# Designing a nanobody against YoeB

The target is the putative mRNA interferase YoeB from Methylobacter sp.

Target sequence: MISFEQQGWEDYLFWQQTDKTKIKRINQLIRDIQRDPFDGIGKPEALRHGLTGLWSRRIDDEHRLIYSVNDKKIIIAQCRYHYGD

Starting nanobody, numbered sequentially along the chain: DVQLVESGGGSVQAGGSLRLSCAASGKTSDIAVMGWFRQAPGKEREGVAAGVIDIGFAYYADSVKGRFTVSLDNAENTVYLQMNSLKPEDTALYYCAADDIVSANLLRPEAMDYWGQGTQVTVSS

The two are predicted to dock like this:
Amino acid sequence: MISFEQQGWEDYLFWQQTDKTKIKRINQLIRDIQRDPFDGIGKPEALRHGLTGLWSRRIDDEHRLIYSVNDKKIIIAQCRYHYGD
Amino acid sequence: DVQLVESGGGSVQAGGSLRLSCAASGKTSDIAVMGWFRQAPGKEREGVAAGVIDIGFAYYADSVKGRFTVSLDNAENTVYLQMNSLKPEDTALYYCAADDIVSANLLRPEAMDYWGQGTQVTVSS
């Protein structure tokens, strides 16, 4: 199951409006996260912040897809810029 | 150049269930979102549930969360609405809708360019 945090949804809409190639890459990453949240395309890496585990996959050199996995729920936190910027 | 055909409407007693389906045909390769809207007599059309087809993301109106489930068949360009625990206030003409663009609020009627003719759902007490 996919859900979006507010920032992740705003980023997703940004790409919908500005760059069709980027949104296609993001959709590909999201589908692969649903197949296997911890291995696959985009060089998945665990990020460790506070109480919840976050993961990163590469959109391109500048942008990352940041997500978490809880009880088979995948939450998209961000899909623009690097995490922490 | 996209046609939407709804089916599955009907009459049911309160607490009952119905399953609606909507098939898209024509130039469907660019469809990004599909969903369900409804209009009761004397009211404005309102969003019920809609989803982003490519990633299987679905969003629901608060009034139907936990009772209604959208499922999307990406290969068939078909959206389903499973309606459980139906209430008389769910009585309405139910429309399938679709669009080529993911909008900020998927449940606004203005987010959708393509519309079906509607299927009536009537829930009696």

Every structure here is a prediction, and each verdict on binding is computed from those models rather than measured.

## Trial 1

Phe57Arg changes a residue in the binder's CDR2 loop that rests against the target's Ile2, Ser3 and Phe4, on a strand, and Trp9, on a helix. The variant is predicted to bind far worse than the starting design, which remains the incumbent, or best design so far. No reliable bound structure emerges. A flexible, charged arginine is probably a poor substitute for a flat ring on this largely nonpolar patch.

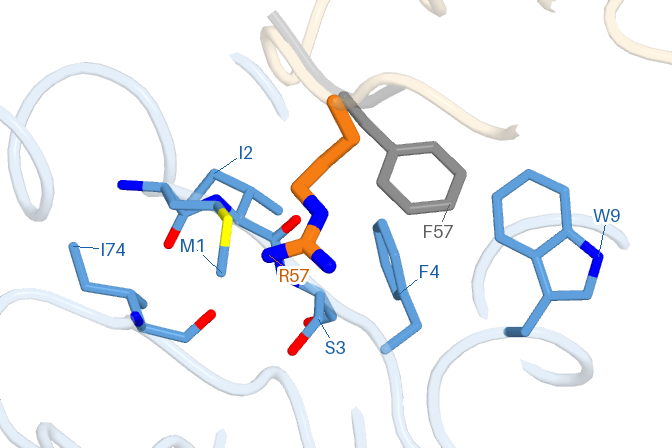
Phe57Arg overlaid on the earlier pose near target Ile2, Ser3, Phe4 and Trp9, with the old side chain gray, the new one orange and target residues blue. Only one of the repeated predictions is pictured each time, with dashes for its possible hydrogen bonds; only those that persist from model to model count as bonds in the text.

## Trial 2

Asp54Glu lengthens an acidic CDR2 side chain that only grazes the target's helical Asn27 and Arg31. The predicted effect is positive, and the variant becomes the incumbent. Glu54 lies against both residues, forming a hydrogen bond with Asn27 and a salt bridge with Arg31. The extra methylene likely brings the same charge within reach of its partners.

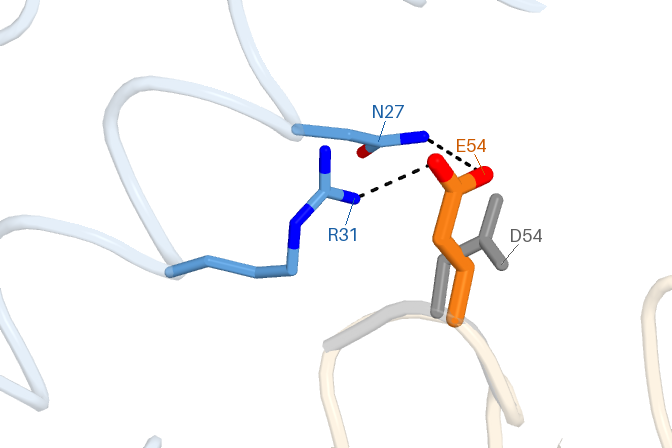
Asp54Glu beside target Asn27 and Arg31.

## Trial 3

Phe57His/Leu106Lys alters the ring on the target's strand and a CDR3 leucine that leans on target Trp9. The calculation strongly disfavors the pair and cannot place the binder with confidence. Both changes put polar groups beside the tryptophan, so either could be responsible.

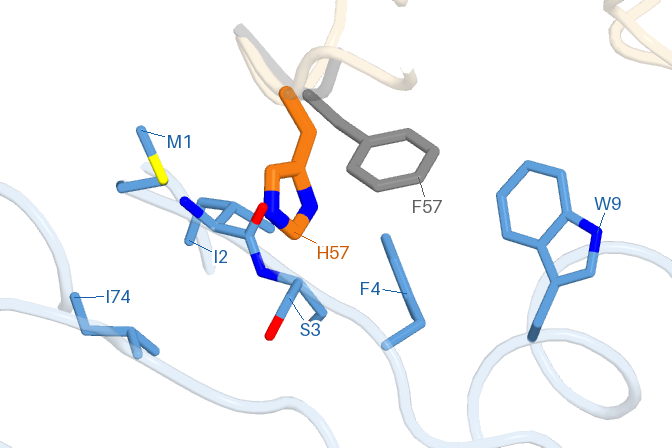
Phe57His overlaid on the earlier pose near target Ile2, Ser3, Phe4 and Trp9.

## Trial 4

Next comes Ile55Tyr/Phe57Tyr/Ser103Val. Ile55, in CDR2, nestles among the target's Phe4, Tyr12, Asn27 and Ile30 and makes a backbone hydrogen bond with Gln34. Phe57 covers the strand, while Ser103, in CDR3, brushes target Trp9 and Leu13.

This is expected to be a much weaker binder, and its position is uncertain. Tyrosine may be too large for the space at 55, or its hydroxyl unwelcome at 57, but the trial cannot separate the changes.

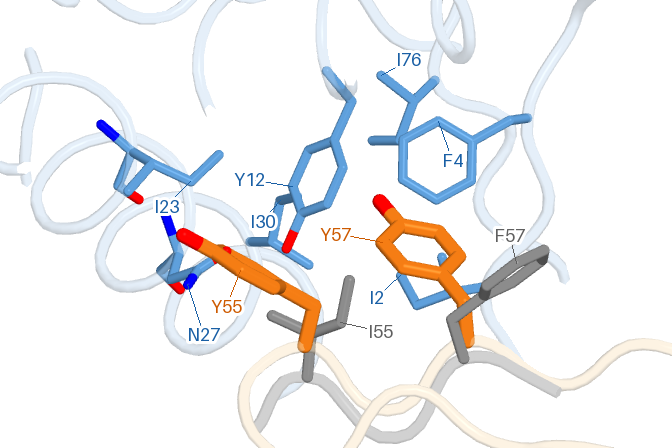
Ile55Tyr/Phe57Tyr overlaid on the earlier pose near target Ile2, Phe4, Tyr12, Asn27 and Ile30.

## Trial 5

Phe57Ile/Val102Leu swaps the strand-facing ring and a CDR3 valine that sits against the target's Trp9, Leu13 and Gln16. Together they are predicted to diminish binding sharply, leaving no dependable model of the complex. Both new residues are hydrophobic, which suggests that shape matters as well as greasiness at one or both positions.

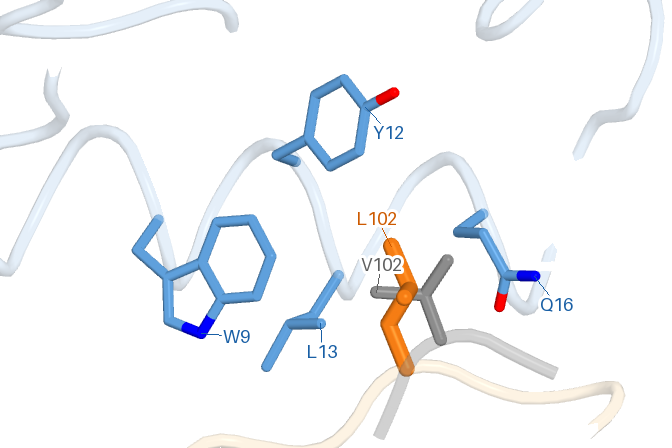
Val102Leu among target Trp9, Tyr12, Leu13 and Gln16.

## Trial 6

Phe57Asp/Ser103Asn/Leu106Ile changes three neighbors of target Trp9: Phe57 and Leu106 press against it, and Ser103 just reaches it. The predicted effect is strongly negative, with no clear docking. Aspartate is the likeliest cause, since it brings a charge to a nonpolar surface, though the other changes may contribute.

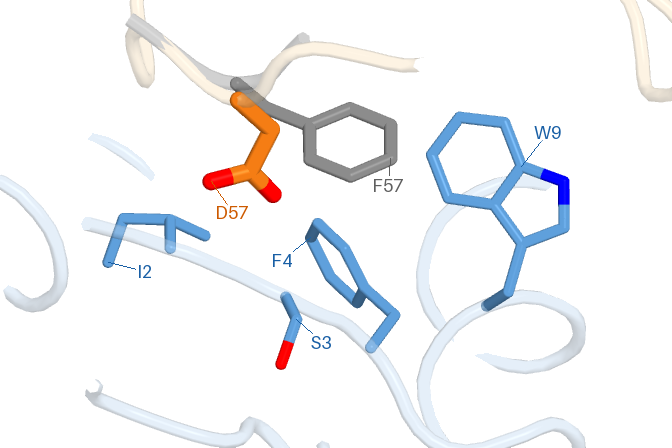
Phe57Asp overlaid on the earlier pose near target Ile2, Ser3, Phe4 and Trp9.

## Trial 7

Glu54Asp/Phe57Lys/Val102His shortens the acid paired with target Arg31, replaces the ring on the strand, and puts histidine where valine meets Trp9, Leu13 and Gln16. The variant is predicted to bind much worse and has no trustworthy pose. Undoing trial 2 probably costs something, but the starting design docked with Asp54, so the two polar replacements are stronger suspects.

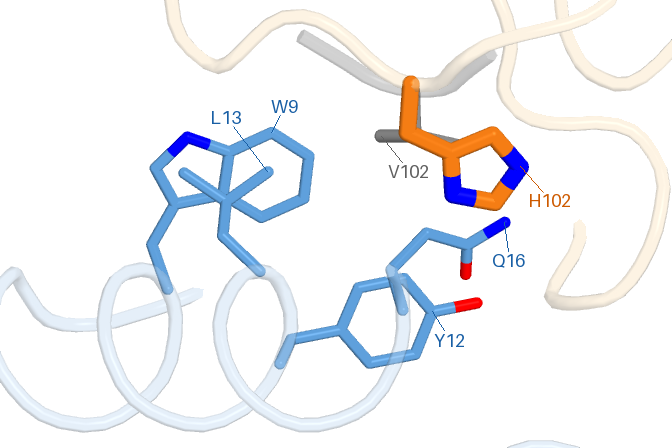
Val102His overlaid on the earlier pose near target Trp9, Tyr12, Leu13 and Gln16.

## Trial 8

Phe57Lys/Ser103Ile exchanges the ring over target Ile2, Ser3, Phe4 and Trp9, along with the serine skimming Trp9 and Leu13. The calculation heavily disfavors it and settles on no convincing complex. Lysine plausibly has the same difficulty as arginine in trial 1, which leaves the effect of Ile103 unknown.

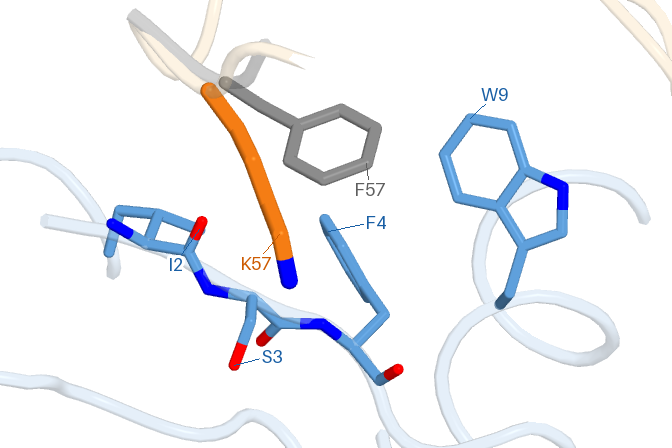
Phe57Lys overlaid on the earlier pose near target Ile2, Ser3, Phe4 and Trp9.

## Trial 9

Ile55Leu/Phe57Gly/Leu106His alters both CDR2 residues that touch target Phe4, plus the leucine on Trp9. A far weaker binder is expected, and its placement is unresolved. Glycine removes the side chain at 57 altogether, which could account for the loss without help from the other changes.

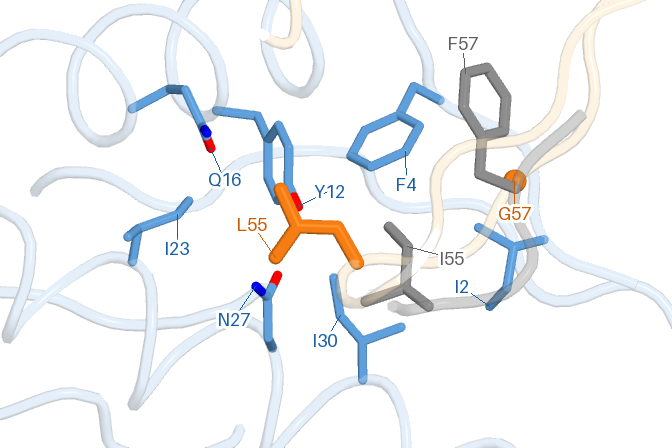
Ile55Leu/Phe57Gly overlaid on the earlier pose near target Ile2, Phe4, Tyr12, Asn27 and Ile30.

## Trial 10

Ile55Leu now appears alone, at the position surrounded by target Phe4, Tyr12, Asn27 and Ile30. It is predicted to diminish binding greatly, and the model no longer docks reliably. Leucine has the same atoms as isoleucine but branches one carbon farther from the backbone. The site therefore seems to select for a precise shape.

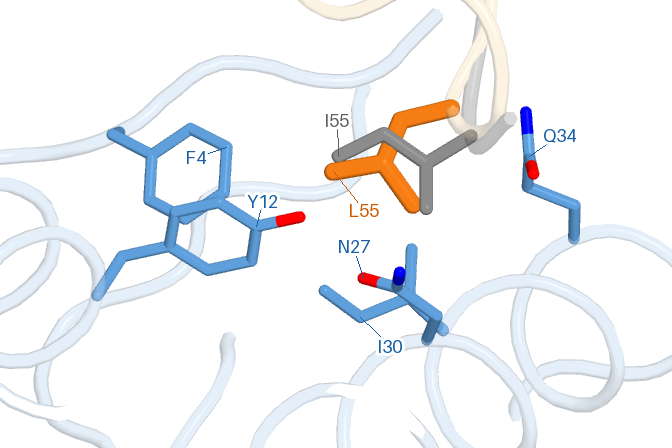
Ile55Leu among target Phe4, Tyr12, Asn27, Ile30 and Gln34.

## Trial 11

In Ala58Leu/Val102Ile/Ser103Arg, the CDR2 alanine has no lasting contact with the target, the valine lies against Trp9, Leu13 and Gln16, and the serine grazes Trp9 and Leu13. The combination is predicted to boost binding, and all three changes pass into the new incumbent.

Ile102 rests on Trp9 and Gln16 but no longer on Leu13. Arg103 still only grazes the helix, Leu58 makes no steady contact, and Glu54 stops packing against target Arg31. These contacts do not explain the gain. Isoleucine may fit better by adding bulk while keeping valine's branch point, but no variant isolates it.

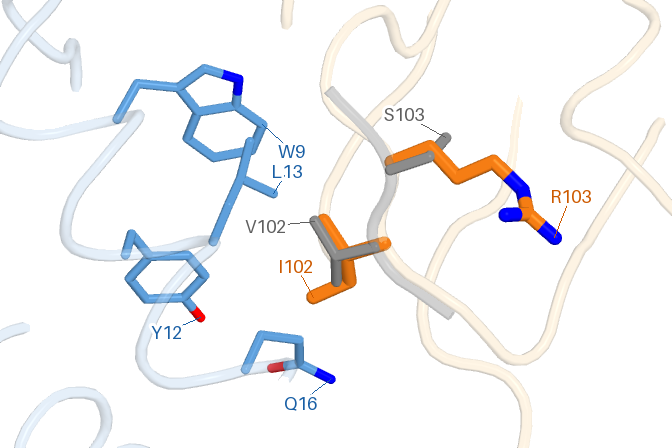
Val102Ile/Ser103Arg beside target Trp9, Tyr12, Leu13 and Gln16.

## Trial 12

Ala32Leu/Asp100Leu changes one residue in CDR1 and one in CDR3, neither in steady contact with the target. The result is expected to be a stronger binder and takes over as the incumbent. Leu32 just reaches target Gln16, while Leu100 still has no regular partner. So little new contact hardly accounts for the result, and an indirect effect on loop shape is one possibility.

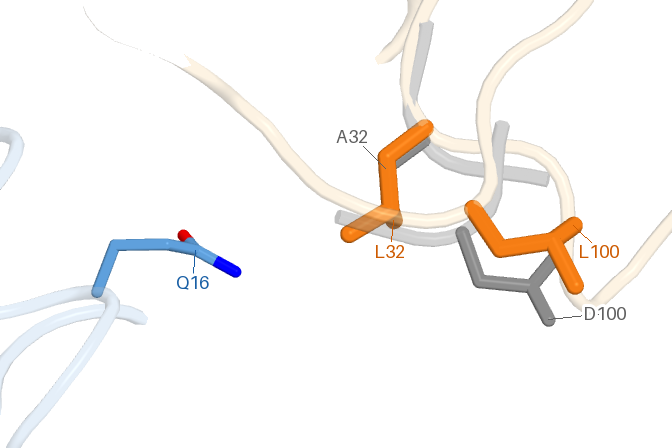
Ala32Leu/Asp100Leu with target Gln16.

## Trial 13

Leu58Gly/Ile102Leu/Ala104Leu involves a residue without steady target contact, the isoleucine on Trp9 and Gln16, and a CDR3 alanine that shares a backbone hydrogen bond with Trp9. The predicted effect is large and negative, and no credible pose is found. Leu102 also appeared in trial 5, so its branching may be unsuitable. A looser CDR2 or crowding at 104 would fit the result too.

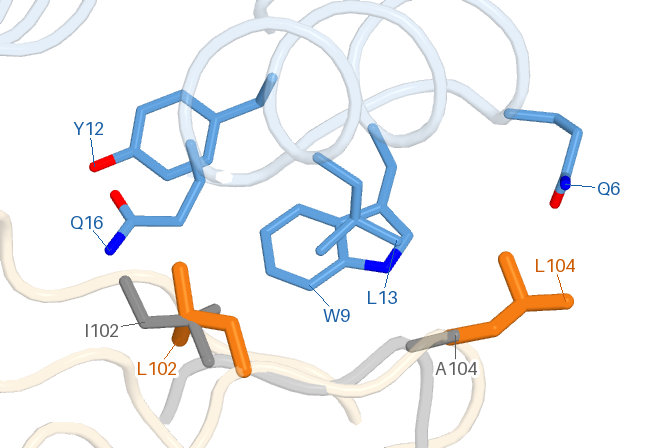
Ile102Leu/Ala104Leu near target Trp9, Tyr12, Leu13 and Gln16.

## Trial 14

Glu54Trp/Phe57Glu replaces the ring on the target's strand and the glutamate, which in the incumbent hydrogen-bonds to Asn27 and has a backbone hydrogen bond with Arg31. The pair is strongly disfavored by the calculation, with the binding geometry left uncertain. Each residue is probably mismatched, with a bulky ring facing polar partners and an acid facing nonpolar ones.

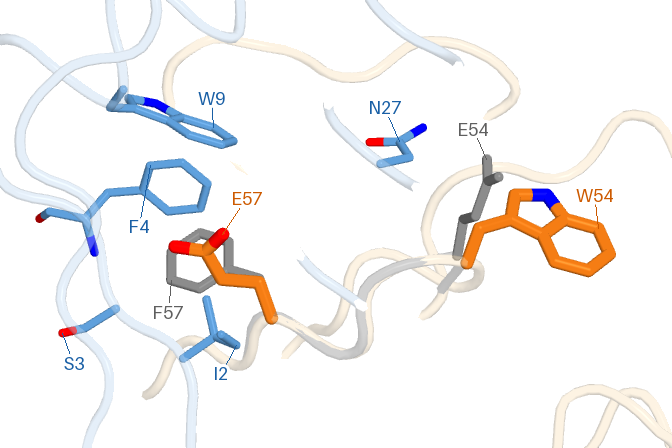
Glu54Trp/Phe57Glu overlaid on the earlier pose near target Ile2, Ser3, Phe4, Trp9 and Asn27.

## Trial 15

Leu106Trp enlarges the CDR3 side chain that leans on target Trp9. This variant is predicted to bind far worse, and it cannot be positioned with any certainty. Two tryptophans can stack well, but here the larger, rigid ring likely lacks room or disturbs the loop.

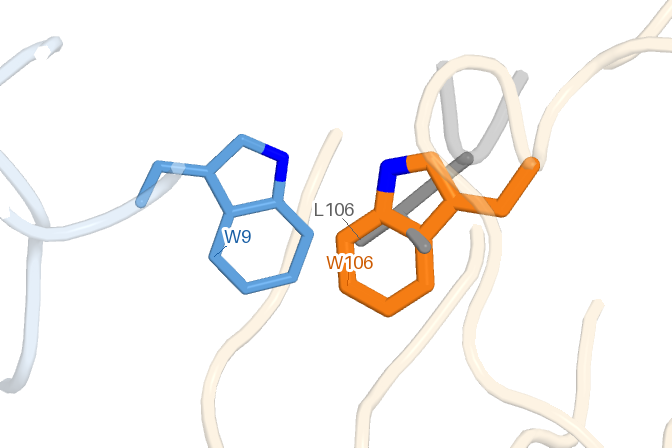
Leu106Trp beside target Trp9.

## Trial 16

Ile55Val/Ile102Asp changes the isoleucine among target Phe4, Tyr12, Asn27 and Ile30 and the one against Trp9 and Gln16. A much weaker binder is expected, again without a reliable complex. Valine may underfill the first site, and aspartate may be costly to bury at the second. Their shares of the loss are unknown.

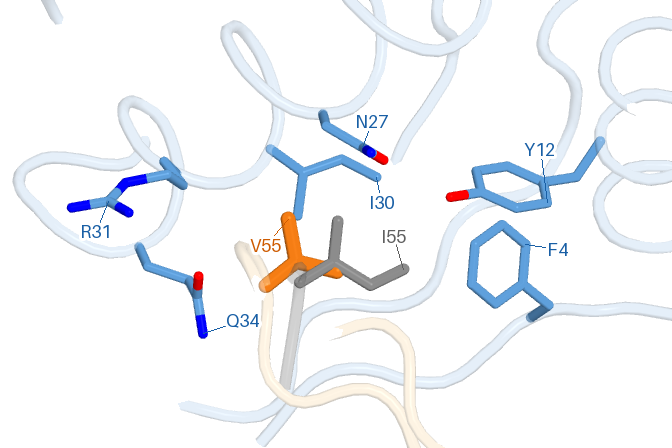
Ile55Val among target Phe4, Tyr12, Asn27, Ile30, Arg31 and Gln34.

## Trial 17

Ile55Leu returns, this time in the incumbent from trial 12, where Ile55 has the same target neighbors and the backbone hydrogen bond with Gln34. It is predicted to diminish binding severely, and the pose is once more unresolved. The gains made elsewhere apparently do not relax the demand for isoleucine's shape.

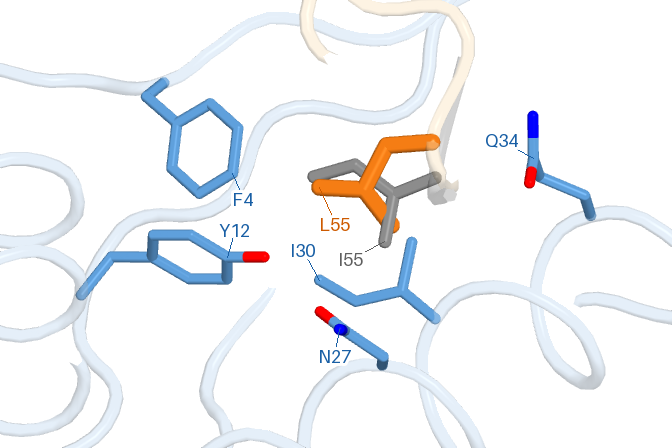
Ile55Leu beside target Phe4, Tyr12, Asn27, Ile30 and Gln34.

## Trial 18

Ile102Val/Arg103Asn/Ala104Leu alters consecutive CDR3 residues. Ile102 rests on target Trp9 and Gln16, Arg103 brushes Trp9 and Leu13, and Ala104 makes the backbone hydrogen bond with Trp9. The calculation strongly disfavors the variant, so the incumbent stays.

This time there is a pose to inspect. Val102 regains contact with Leu13, Asn103 touches the helix lightly, and Leu104 keeps the hydrogen bond while adding contact with Leu13. Nothing here explains the loss, a reminder that more contact need not mean a better fit. Leu104, shared with trial 13, is a suspect but is never tested alone.

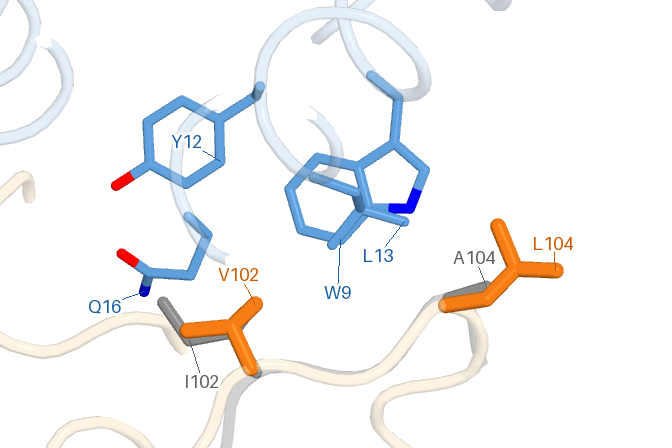
Ile102Val/Ala104Leu near target Trp9, Tyr12, Leu13 and Gln16.

## The final design

The best design is the incumbent from trial 12, carrying Ala32Leu/Asp54Glu/Ala58Leu/Asp100Leu/Val102Ile/Ser103Arg. It is predicted to bind far better than the starting nanobody, and its interface is modelled with confidence.

Final sequence: DVQLVESGGGSVQAGGSLRLSCAASGKTSDILVMGWFRQAPGKEREGVAAGVIEIGFLYYADSVKGRFTVSLDNAENTVYLQMNSLKPEDTALYYCAADLIIRANLLRPEAMDYWGQGTQVTVSS

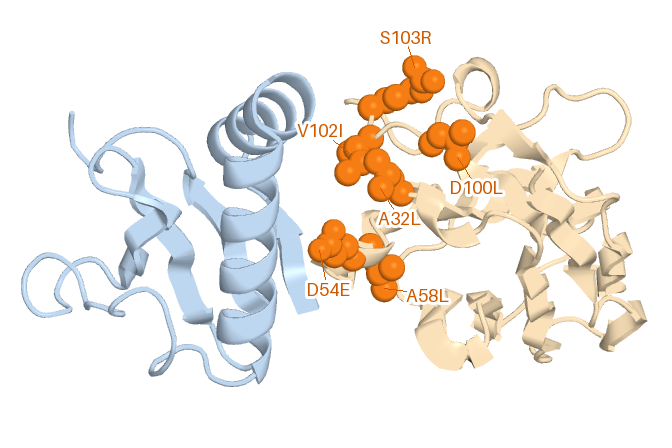
The final complex, with the target pale blue, the binder pale orange and side chains that differ from the start as orange spheres.

## What the target wants

The predictions favor closely fitted hydrophobic side chains in CDR2: phenylalanine at 57, over the target's opening strand and Trp9, and isoleucine at 55, among its Phe4, Tyr12, Asn27 and Ile30. Every variant altering either is disfavored, although only Phe57Arg and Ile55Leu are tested alone. At 54, glutamate is preferred to aspartate. Its hydrogen bond to target Asn27 persists in the final model, whereas the salt bridge with Arg31 does not.

In CDR3, the favored designs surround target Trp9 with a beta-branched hydrophobic residue at 102, alanine and its backbone hydrogen bond at 104, and leucine at 106. Ile102, Arg103 and the leucines at 32, 58 and 100 are supported only in the combinations tried.

The calculations argue against charge at 57, altered branching at 55 and tryptophan at 106, and more tentatively against polar residues at 102 or extra bulk at 104. They favor keeping the hydrophobic core largely intact and seeking gains around its edges.